# Reworking an antibody Fv against phosphodiesterase 9, one mutant at a time

The target was the high affinity cGMP-specific 3',5'-cyclic phosphodiesterase 9, and the binder was an antibody Fv with a heavy chain (HC) and a light chain (LC). Every structure and every binding outcome below was computed from predicted complexes; none was measured.

Target sequence: MATKIIYFVVDGKNEQAEFRSDDFSDDLKETFRSAAEAGPHDILKLYNVKGNLVNISPRLPENTPQTRYKLEVVATQCNGTELGVDFSAIEAR
Starting binder, HC then LC: VH: EVQLVESGGGLVQPKGSLKLSCAASGFTFSDDIMNWVRQAPGKGLEWVARIKVLKGKAVTYYADSVKDRFTISRDDSQSMLYLQMNNLKTEDTAMYYCVRRSFDYWGQGTSVTVSS VL: DIQMTQSPASLSASVGETVTITCRASGNIGDDLAWFQQKQGKSPQLLVYNTDGLADGVPSRFSGSGSGTQYSLKINSLQPEDFGSYYCQHTLGEPLTFGGGTKLEIK

Co-folded model of the target and the binder:
């Protein structure tokens, strides 16, 4: 199975990860989650250089340091309260 | 050449314990993802456990049927994978396979029989 | 948890025929599906990963397809060495459940 290197940026830091074409989607997501220091329920969004959302999956195209993906973490709300008027608005899957 | 060689199977009584080993060679074992899969006689395949390394720490996952009874572990300095099986039941009778990362390489298996 | 329903449970076919084995997932698995072959008395071997990727050394007469919850393994022009058991597995994430298997026998 082919090995590929994925270059990305998260929180202004340049990162890279080595993946294989047969890796599992949740294993890839766990690698990105670890690099972003994201919580287990936080939503990961990955964007290419054109700004398009791409799937985090073993089909993710290999890129270069000049074409880094942007990894965005969307925090999920732990609970809602009366005072949580604005809300769980940041929750997404 | 990738090789996975299981050992430690045998006959054990219900509620007993057994520890399986898997010796790995032919690839970089350190930090790789590893699994145990079992197959009861004449039956299909059942995933049992998976171990990953994230930021230098082991992270483990188990099938519900073995949770809290089985413990997957590893020794990267010796390239060994382990499965500690406690409180064994007759339903745990199976061939146990050591399986690499994406299920791309399987050992030959070690047989476990749990019988009175 | 995702459950995999594999069909048929058994299949008889002649050398040279084309057969198809199917798996249905209880929820969307996003093309994260593998196929394995197990010959009698042997360990399973990976055939297909990620729906349609052939593992190294697998003959091109094997092909996988599908999306969402419905997936298939097709074996063109069956050879004597293709008889045995076949399993699908979703590879989305834990628990990594297998289908119940299909025994392919010579007619």
């Amino acid at each position: 199975m082919a090995t590929k290197i994925i270059y990305f940026v998260v929180d202004g830091k340049n990162e890279q990860a080595e993946f294989r074409s047969d890796d599992f989607s949740d294993d890839l997501k766990e690698t990105f989650r670890s690099a972003a220091e994201a919580g287990p329920h936080d939503i990961l969004k990955l964007y290419n250089v054109k700004g398009n959302l791409v799937n985090i999956s073993p089909r993710l195209p290999e890129n270069t340091p000049q074409t880094r993906y942007k990894l965005e973490v969307v925090a999920t709300q732990c609970n809602g309260t009366e005072l949580g008027v604005d809300f769980s608005a940041i929750e997404a899957r | 050449e990738v090789q996975l060689v299981e050992s430690g199977g045998g006959l054990v009584q219900p509620k007993g314990s057994l520890k399986l080993s898997c010796a790995a060679s032919g690839f970089t074992f350190s930090d790789d993802i590893m699994n145990w899969v079992r197959q009861a006689p004449g039956k299909g395949l059942e995933w049992v456990a998976r171990i990953k390394v994230l930021k230098g720490k082991a992270v483990t996952y188990y099938a519900d049927s073995v949770k809290d009874r089985f413990t997957i572990s590893r020794d990267d300095s010796q390239s060994m994978l382990y499965l500690q099986m406690n409180n064994l039941k007759t339903e745990d009778t199976a061939m146990y396979y050591c399986v690499r990362r994406s299920f791309d390489y399987w050992g030959q298996g070690t047989s476990v029989t749990v019988s009175s | 948890d995702i459950q995999m329903t594999q069909s048929p449970a058994s299949l008889s076919a002649s050398v040279g025929e084309t057969v198809t084995i199917t798996c249905r997932a209880s929820g969307n698995i996003g093309d994260d599906l593998a196929w394995f072959q197990q010959k009698q008395g042997k360990s399973p071997q990976l055939l297909v990963y990620n729906t349609d990727g052939l593992a190294d050394g697998v003959p091109s007469r094997f092909s996988g397809s599908g999306s969402g919850t419905q997936y298939s393994l097709k074996i063109n022009s069956l050879q004597p060495e293709d008889f045995g058991s076949y399993y699908c597995q979703h590879t989305l994430g834990e628990p990594l459940t297998f289908g119940g298997g299909t025994k392919l026998e010579i007619k």

Residues are numbered sequentially along each chain, not by an antibody scheme. The site on the target ran from R20 in a strand, through the loop residues S21, D22, D23 and F24, into a helix carrying S25, D26, D27, E30, T31 and S34. M1, E37, P58 and R59 lay at its edges. It was therefore largely acidic, with one exposed aromatic, F24, and two positive charges, R20 and R59.

In the starting binder, HC R50 and K52 formed salt bridges with the target's D27, and HC F103 packed against its F24. HC D104 paired with the target's R20. On the light chain, Y49 lay against the target's M1, S21 and D22, while D31 and D52 formed salt bridges with its R59. This binder was the first baseline. Each mutant was compared with the baseline of its moment and replaced it only if predicted to be better.

1. With L to V at HC position 54, the association of this binder with the target was predicted to deteriorate. The baseline stayed. Position 54 is in CDR-H2, where L54 only grazed the target's E30, and V54 did the same. The one recorded loss was elsewhere: LC Y49 gave up its hydrogen bond to the target's S21. Valine is slightly smaller and offers less hydrophobic surface, which may have contributed, but the contacts explain little of this result.

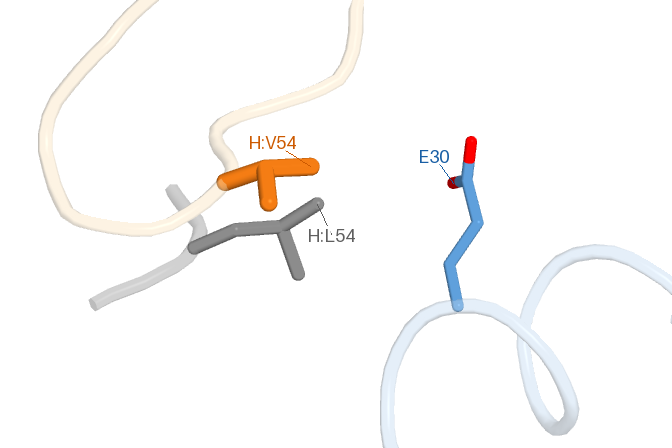
Change of HC L54 to V, near the target's E30, with the old side chain in gray, the new one in orange and the target in blue. Dashes in these pictures mark polar contacts in a single prediction; the text counts only contacts that most of the models share.

2. Change: E to R at LC position 94. Predicted effect on the binder's hold on the target: tighter. This mutant became the baseline. In CDR-L3, E94 had sat close to the target's D27 and E30, negative charge facing negative charge. R94 formed salt bridges with both. The likely reason is the reversal of charge, which turned a repulsion into an attraction, and as a single change it can be credited with the predicted gain.

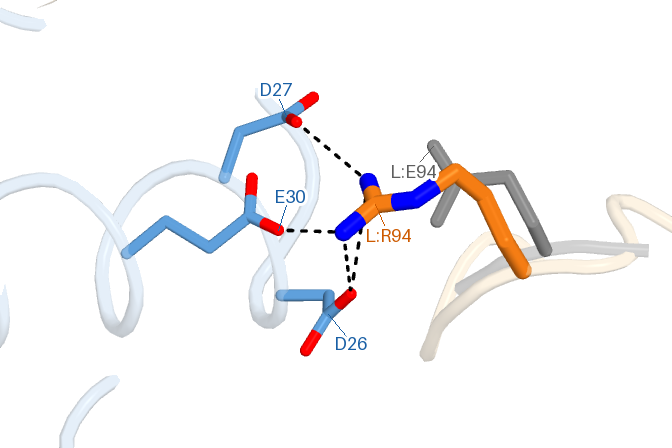
Change of LC E94 to R, beside the target's D26, D27 and E30.

3. In this binder, R to A at HC position 100 together with F to S at HC position 103 was predicted to reduce binding greatly. The baseline stayed. Both positions are in CDR-H3. R100 had been near the target's R20, a like charge, and A100 made no lasting contact. F103 had packed against the target's F24, which S103 hardly reached. The whole pose shifted: HC R50 exchanged its salt bridge with D27 for one with D26 and left F24, and HC K52 lost its bridge to D27. Serine, small and polar, probably could not replace the hydrophobic contact of phenylalanine, though the two changes were not separated.

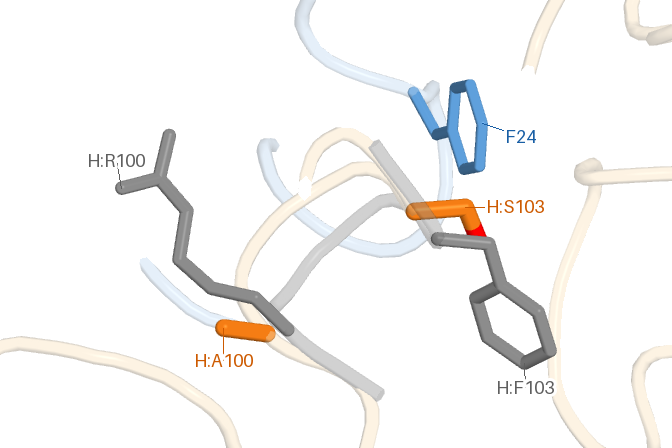
Changes of HC R100 to A and F103 to S, near the target's F24, with the old binder laid onto the new pose.

4. R to Y at HC position 100 with T replacing Y at LC position 49: predicted to be a worse binder. The baseline stayed. Y100, in CDR-H3, removed a positive charge from beside the target's R20 but made only slight contact there. At LC 49, a framework position, tyrosine had covered the target's M1, S21 and D22, and T49 kept only D22. HC S102 also lost its hydrogen bond to R20. Threonine is much smaller than tyrosine, so lost surface at position 49 is a plausible cause, but the pair leaves the shares unknown.

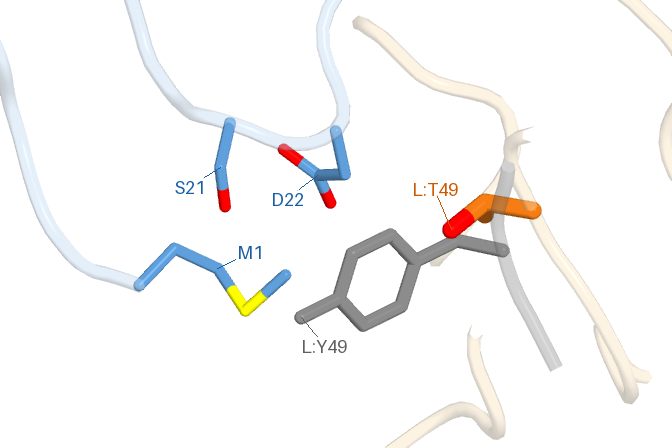
Change of LC Y49 to T, facing the target's M1, S21 and D22.

5. With L to W at HC position 54 and Y to K at LC position 49, the association of this binder with the target was predicted to deteriorate severely. The baseline stayed. W54 did gain surface in CDR-H2, packing against the target's A17, T31, S34 and A35, where L54 had only brushed E30 and T31. K49, however, kept just a trace of contact with D22. The pose shifted, and HC K52 lost its salt bridges with both D27 and E30. The bulk of tryptophan may have forced that shift, although the lysine could have contributed.

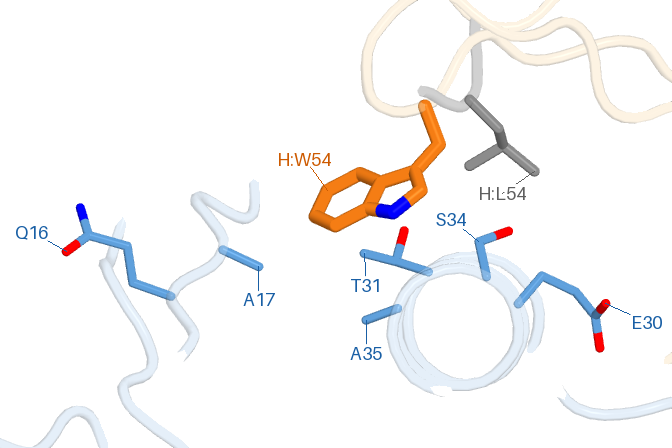
Change of HC L54 to W, near the target's Q16, A17, E30, T31, S34 and A35.

6. Change: R to K at HC position 50, with Y to S at LC position 49. Predicted effect on the binder's hold on the target: much looser. The baseline stayed. In CDR-H2, K50 retained the positive charge and bridged both D26 and D27 of the target, but it no longer packed against F24 as R50 had. S49 made no lasting contact, so the tyrosine's cover over M1, S21 and D22 was gone. LC R94 also lost its bridge to D27. The inference is that keeping the charge at HC 50 did not make up for the lost packing, but which change cost more cannot be told.

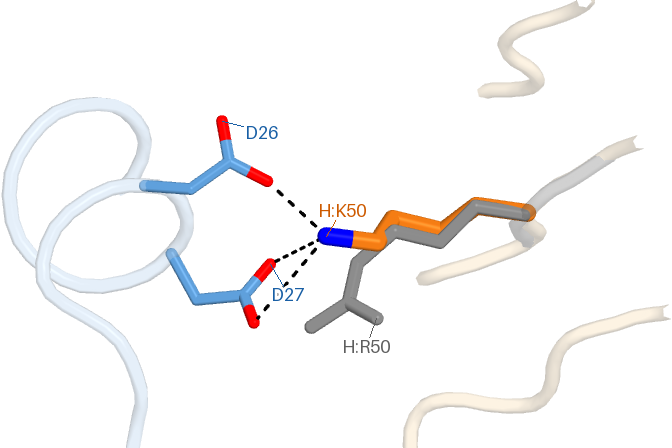
Change of HC R50 to K, beside the target's D26 and D27, with the old binder laid onto the new pose.

7. In this binder, F to L at HC position 103 together with D to N at LC position 32 was predicted to boost binding. This mutant became the baseline. L103 touched the target's F24 more lightly than F103 had. In CDR-L1, N32 kept the hydrogen bond that D32 had made to the target's S25. The backbones of LC T91 and L92 gained hydrogen bonds with the backbone of S25, while HC S102 lost its bond to R20. Asparagine is neutral, so the change may have eased repulsion from the acidic site without giving up the hydrogen bond, but no mutant tested the two changes apart.

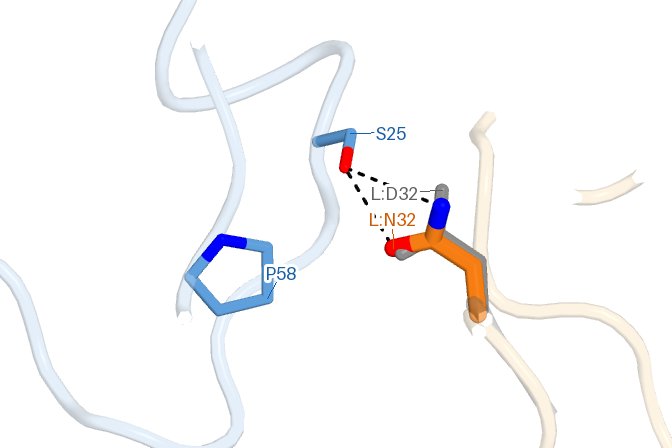
Change of LC D32 to N, near the target's S25 and P58, with the old binder laid onto the new pose.

8. G to N at LC position 93 with F replacing L at LC position 96: predicted to be a better binder. This mutant became the baseline. Both positions are in CDR-L3. N93 kept only a faint contact with the target's D26. F96 packed against F24, as L96 had, and reached D26 as well. HC L54 now packed against E30 and S34, and LC R94 against D26, while HC K52 lost its bridge to E30. The larger aromatic ring of F96 beside F24 is a plausible source of the gain, but N93 arrived with it and may share the credit.

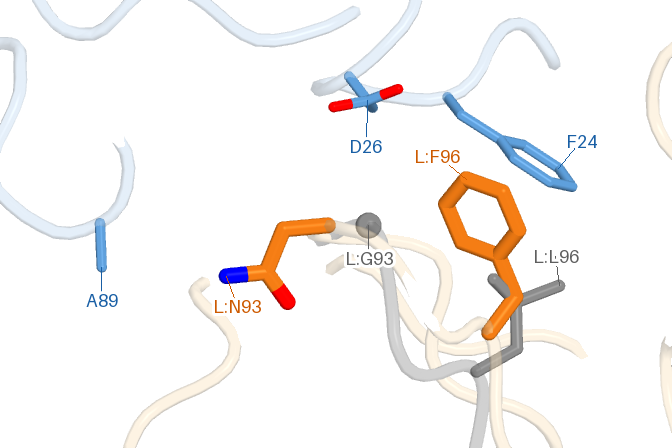
Changes of LC G93 to N and L96 to F, near the target's F24, D26 and A89.

9. With I to R at HC position 33, the association of this binder with the target was predicted to deteriorate. The baseline stayed. I33, in CDR-H1, had packed against the target's D27. R33 formed salt bridges with D23 and D27, which looks like a gain on an acidic surface. But HC R101 lost its own bridge to D23, and HC S102 exchanged its hydrogen bond to D22 for one to that residue's backbone. The new arginine perhaps duplicated a charge contact the binder already had, at the expense of its neighbors.

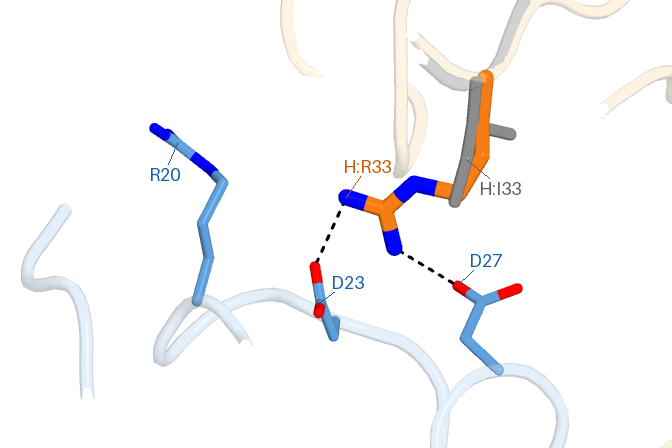
Change of HC I33 to R, beside the target's R20, D23 and D27.

10. Change: L to V at HC position 103, with D to I at LC position 52. Predicted effect on the binder's hold on the target: much looser. The baseline stayed. V103 packed against the target's F24 more fully than L103 had. In CDR-L2, D52 had formed a salt bridge with R59, and I52 could only pack against it. An uncharged side chain cannot pair with arginine's positive charge, so the lost bridge is the likelier cause, though the valine was not tested alone.

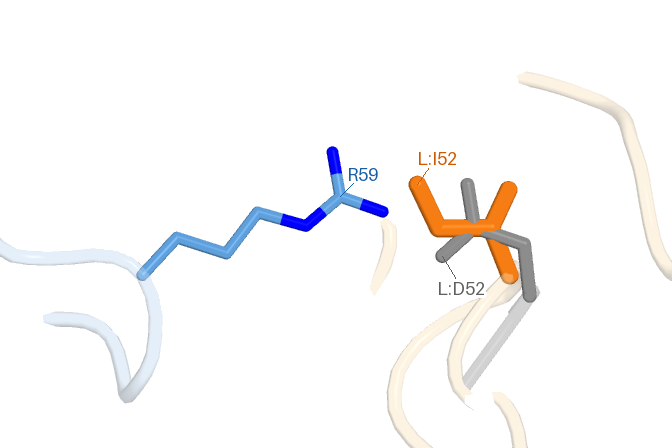
Change of LC D52 to I, facing the target's R59.

11. In this binder, F to A at LC position 96 was predicted to reduce binding. The baseline stayed. A96 still touched the target's F24 but no longer D26. HC K52 and LC R94 both gained salt bridges with E30, while HC L54 stopped packing against S34. Since this was the only change, the predicted loss belongs to it, and the likely reason is the large hydrophobic surface that alanine lacks.

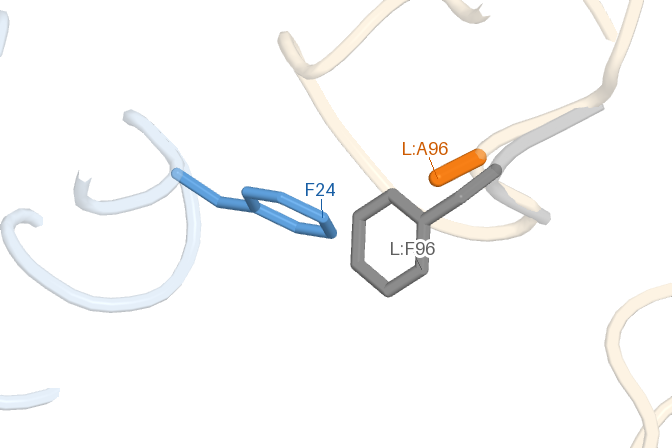
Change of LC F96 to A, near the target's F24, with the old binder laid onto the new pose.

12. S to R at HC position 102 with G replacing R at LC position 94: predicted to be a far worse binder. The baseline stayed. S102, in CDR-H3, had packed against the target's D22 and hydrogen bonded to it. R94 had held D26 through a salt bridge and packing. Neither new residue was placed reliably in the model, so their contacts cannot be read. Glycine has no side chain with which to replace the salt bridge, which may be part of the reason.

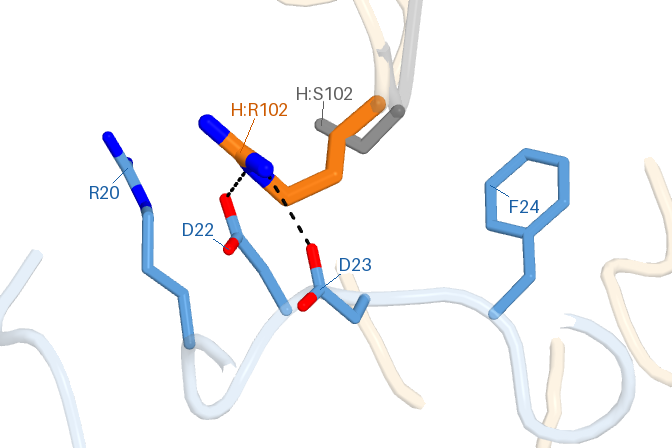
Change of HC S102 to R, near the target's R20, D22, D23 and F24.

13. With T to E at LC position 91, the association of this binder with the target was predicted to deteriorate. The baseline stayed. T91, in CDR-L3, had packed against the target's F24 and shared a backbone hydrogen bond with S25. E91 kept the packing but lost that bond, and HC L54 no longer packed against E30. A negative charge introduced beside an acidic surface probably met repulsion.

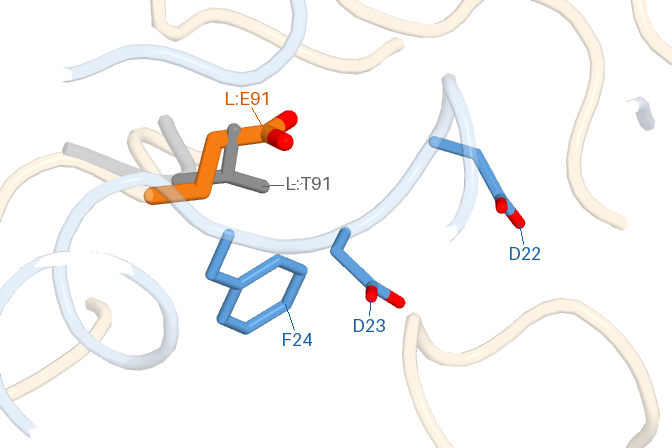
Change of LC T91 to E, near the target's D22, D23 and F24.

14. Change: L to E at HC position 54, with R to S at LC position 94. Predicted effect on the binder's hold on the target: neither tighter nor looser. The baseline stayed. E54 hydrogen bonded to the target's T31 and packed against T31 and S34, where L54 had packed against E30 and S34. S94 lost the salt bridge with D26 but made a hydrogen bond to it through its backbone. HC K52 gained a bond to T31 and lost its bridge to D27, and HC Y61 let go of E30. Gains and losses may simply have balanced.

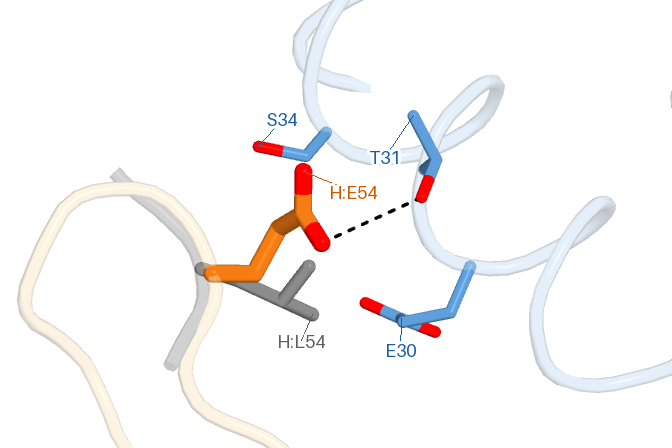
Change of HC L54 to E, beside the target's E30, T31 and S34.

15. In this binder, R to L at LC position 94 together with F to L at LC position 96 was predicted to reduce binding greatly. The baseline stayed. L94 made no lasting contact, so both the salt bridge and the packing on the target's D26 were lost. L96 kept F24 but not D26. HC L54 also came away from E30 and S34. Leucine cannot pair with an acidic residue, which probably mattered at position 94, but the share due to position 96 is unknown.

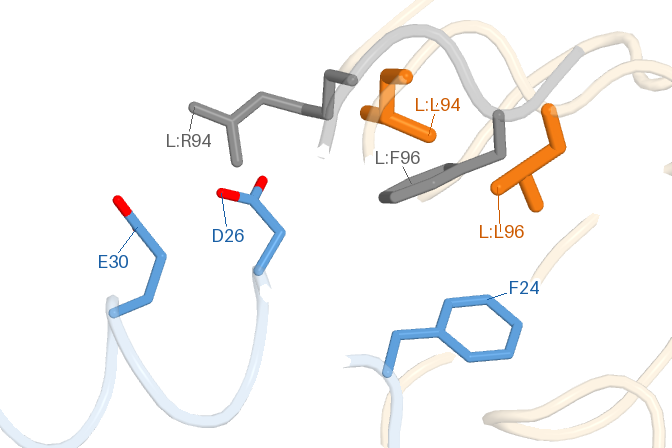
Changes of LC R94 to L and F96 to L, near the target's F24, D26 and E30.

16. S to Y at HC position 102 with W replacing T at LC position 91: predicted to be a far worse binder. The baseline stayed. S102 had held the target's D22, and T91 had met F24 and S25. Neither aromatic replacement settled into a dependable position in the model, so the contacts do not explain the result. Both are much larger than the residues they replaced, and crowding is a possible cause.

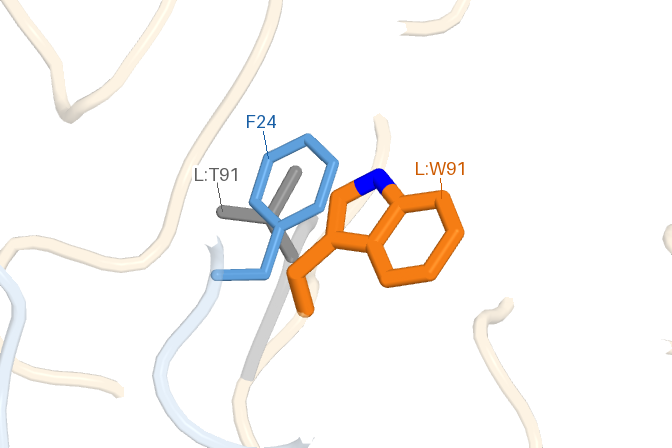
Change of LC T91 to W, near the target's F24.

17. With N to T at LC position 32, the association of this binder with the target was predicted to deteriorate. The baseline stayed. N32 had hydrogen bonded to the target's S25, and T32 only skimmed it. Threonine is polar too, but it is smaller and lacks the amide group, which may be why the bond was not kept.

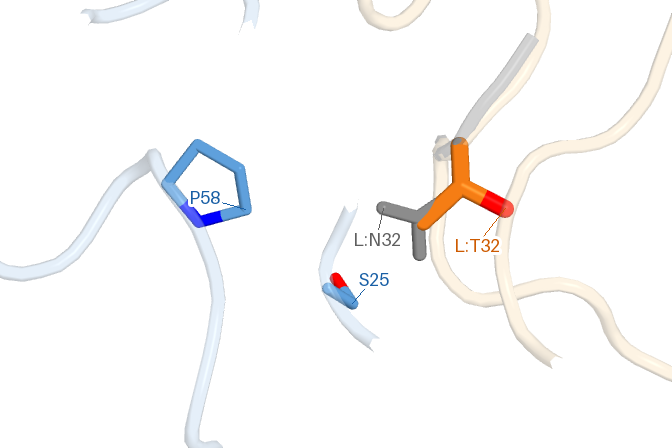
Change of LC N32 to T, near the target's S25 and P58.

The best design overall was the mutant of paragraph 8. It carried F103L on HC and D32N, G93N, E94R and L96F on LC, and was predicted to bind far better than the starting binder.

Final binder, HC then LC: VH: EVQLVESGGGLVQPKGSLKLSCAASGFTFSDDIMNWVRQAPGKGLEWVARIKVLKGKAVTYYADSVKDRFTISRDDSQSMLYLQMNNLKTEDTAMYYCVRRSLDYWGQGTSVTVSS VL: DIQMTQSPASLSASVGETVTITCRASGNIGDNLAWFQQKQGKSPQLLVYNTDGLADGVPSRFSGSGSGTQYSLKINSLQPEDFGSYYCQHTLNRPFTFGGGTKLEIK

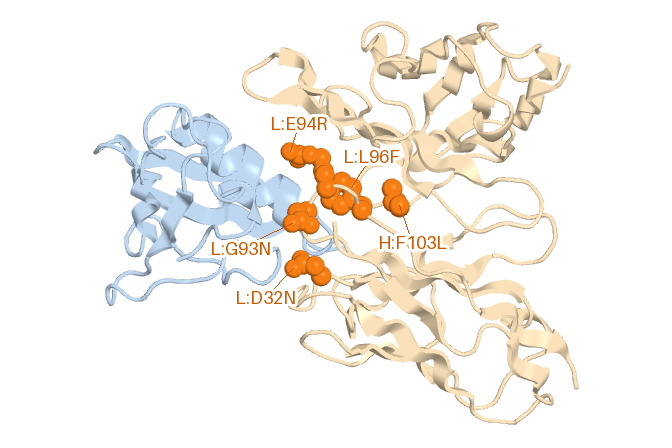
The whole final complex, with the target in pale blue, the binder in pale orange and the side chains that differ from the start as orange spheres.

What this target wants, according to the predictions, is a binder that answers its acidic surface with positive charge and covers F24 with hydrophobic surface. The clearest evidence comes from changes made alone. At LC 94, arginine was favored over glutamate beside D27 and E30; serine there, paired with a change at HC 54, cost nothing overall, so arginine may not be the only answer. At LC 96, a large side chain was favored over alanine against F24. LC 32 favored asparagine over threonine, LC 91 threonine over glutamate, and HC 33 isoleucine over arginine, so positive charge did not help everywhere. HC 54 favored leucine over valine.

Other lessons rest on paired changes and are less certain. Tyrosine at LC 49 looks worth keeping, since threonine, lysine and serine each appeared in mutants predicted to be worse. The same caution covers arginine at HC 50, serine at HC 102, and aspartate at LC 52, which pairs with R59. At HC 103, leucine came with a predicted gain, while serine and valine came with large predicted losses.

The predictions advise against placing new negative charge near D22, D23, D26 and D27, trimming the side chains that cover F24 and M1, and removing the acidic partners of R59. They also show that a new contact is no guarantee of a better binder: several mutants gained salt bridges or packing and were still predicted to be worse.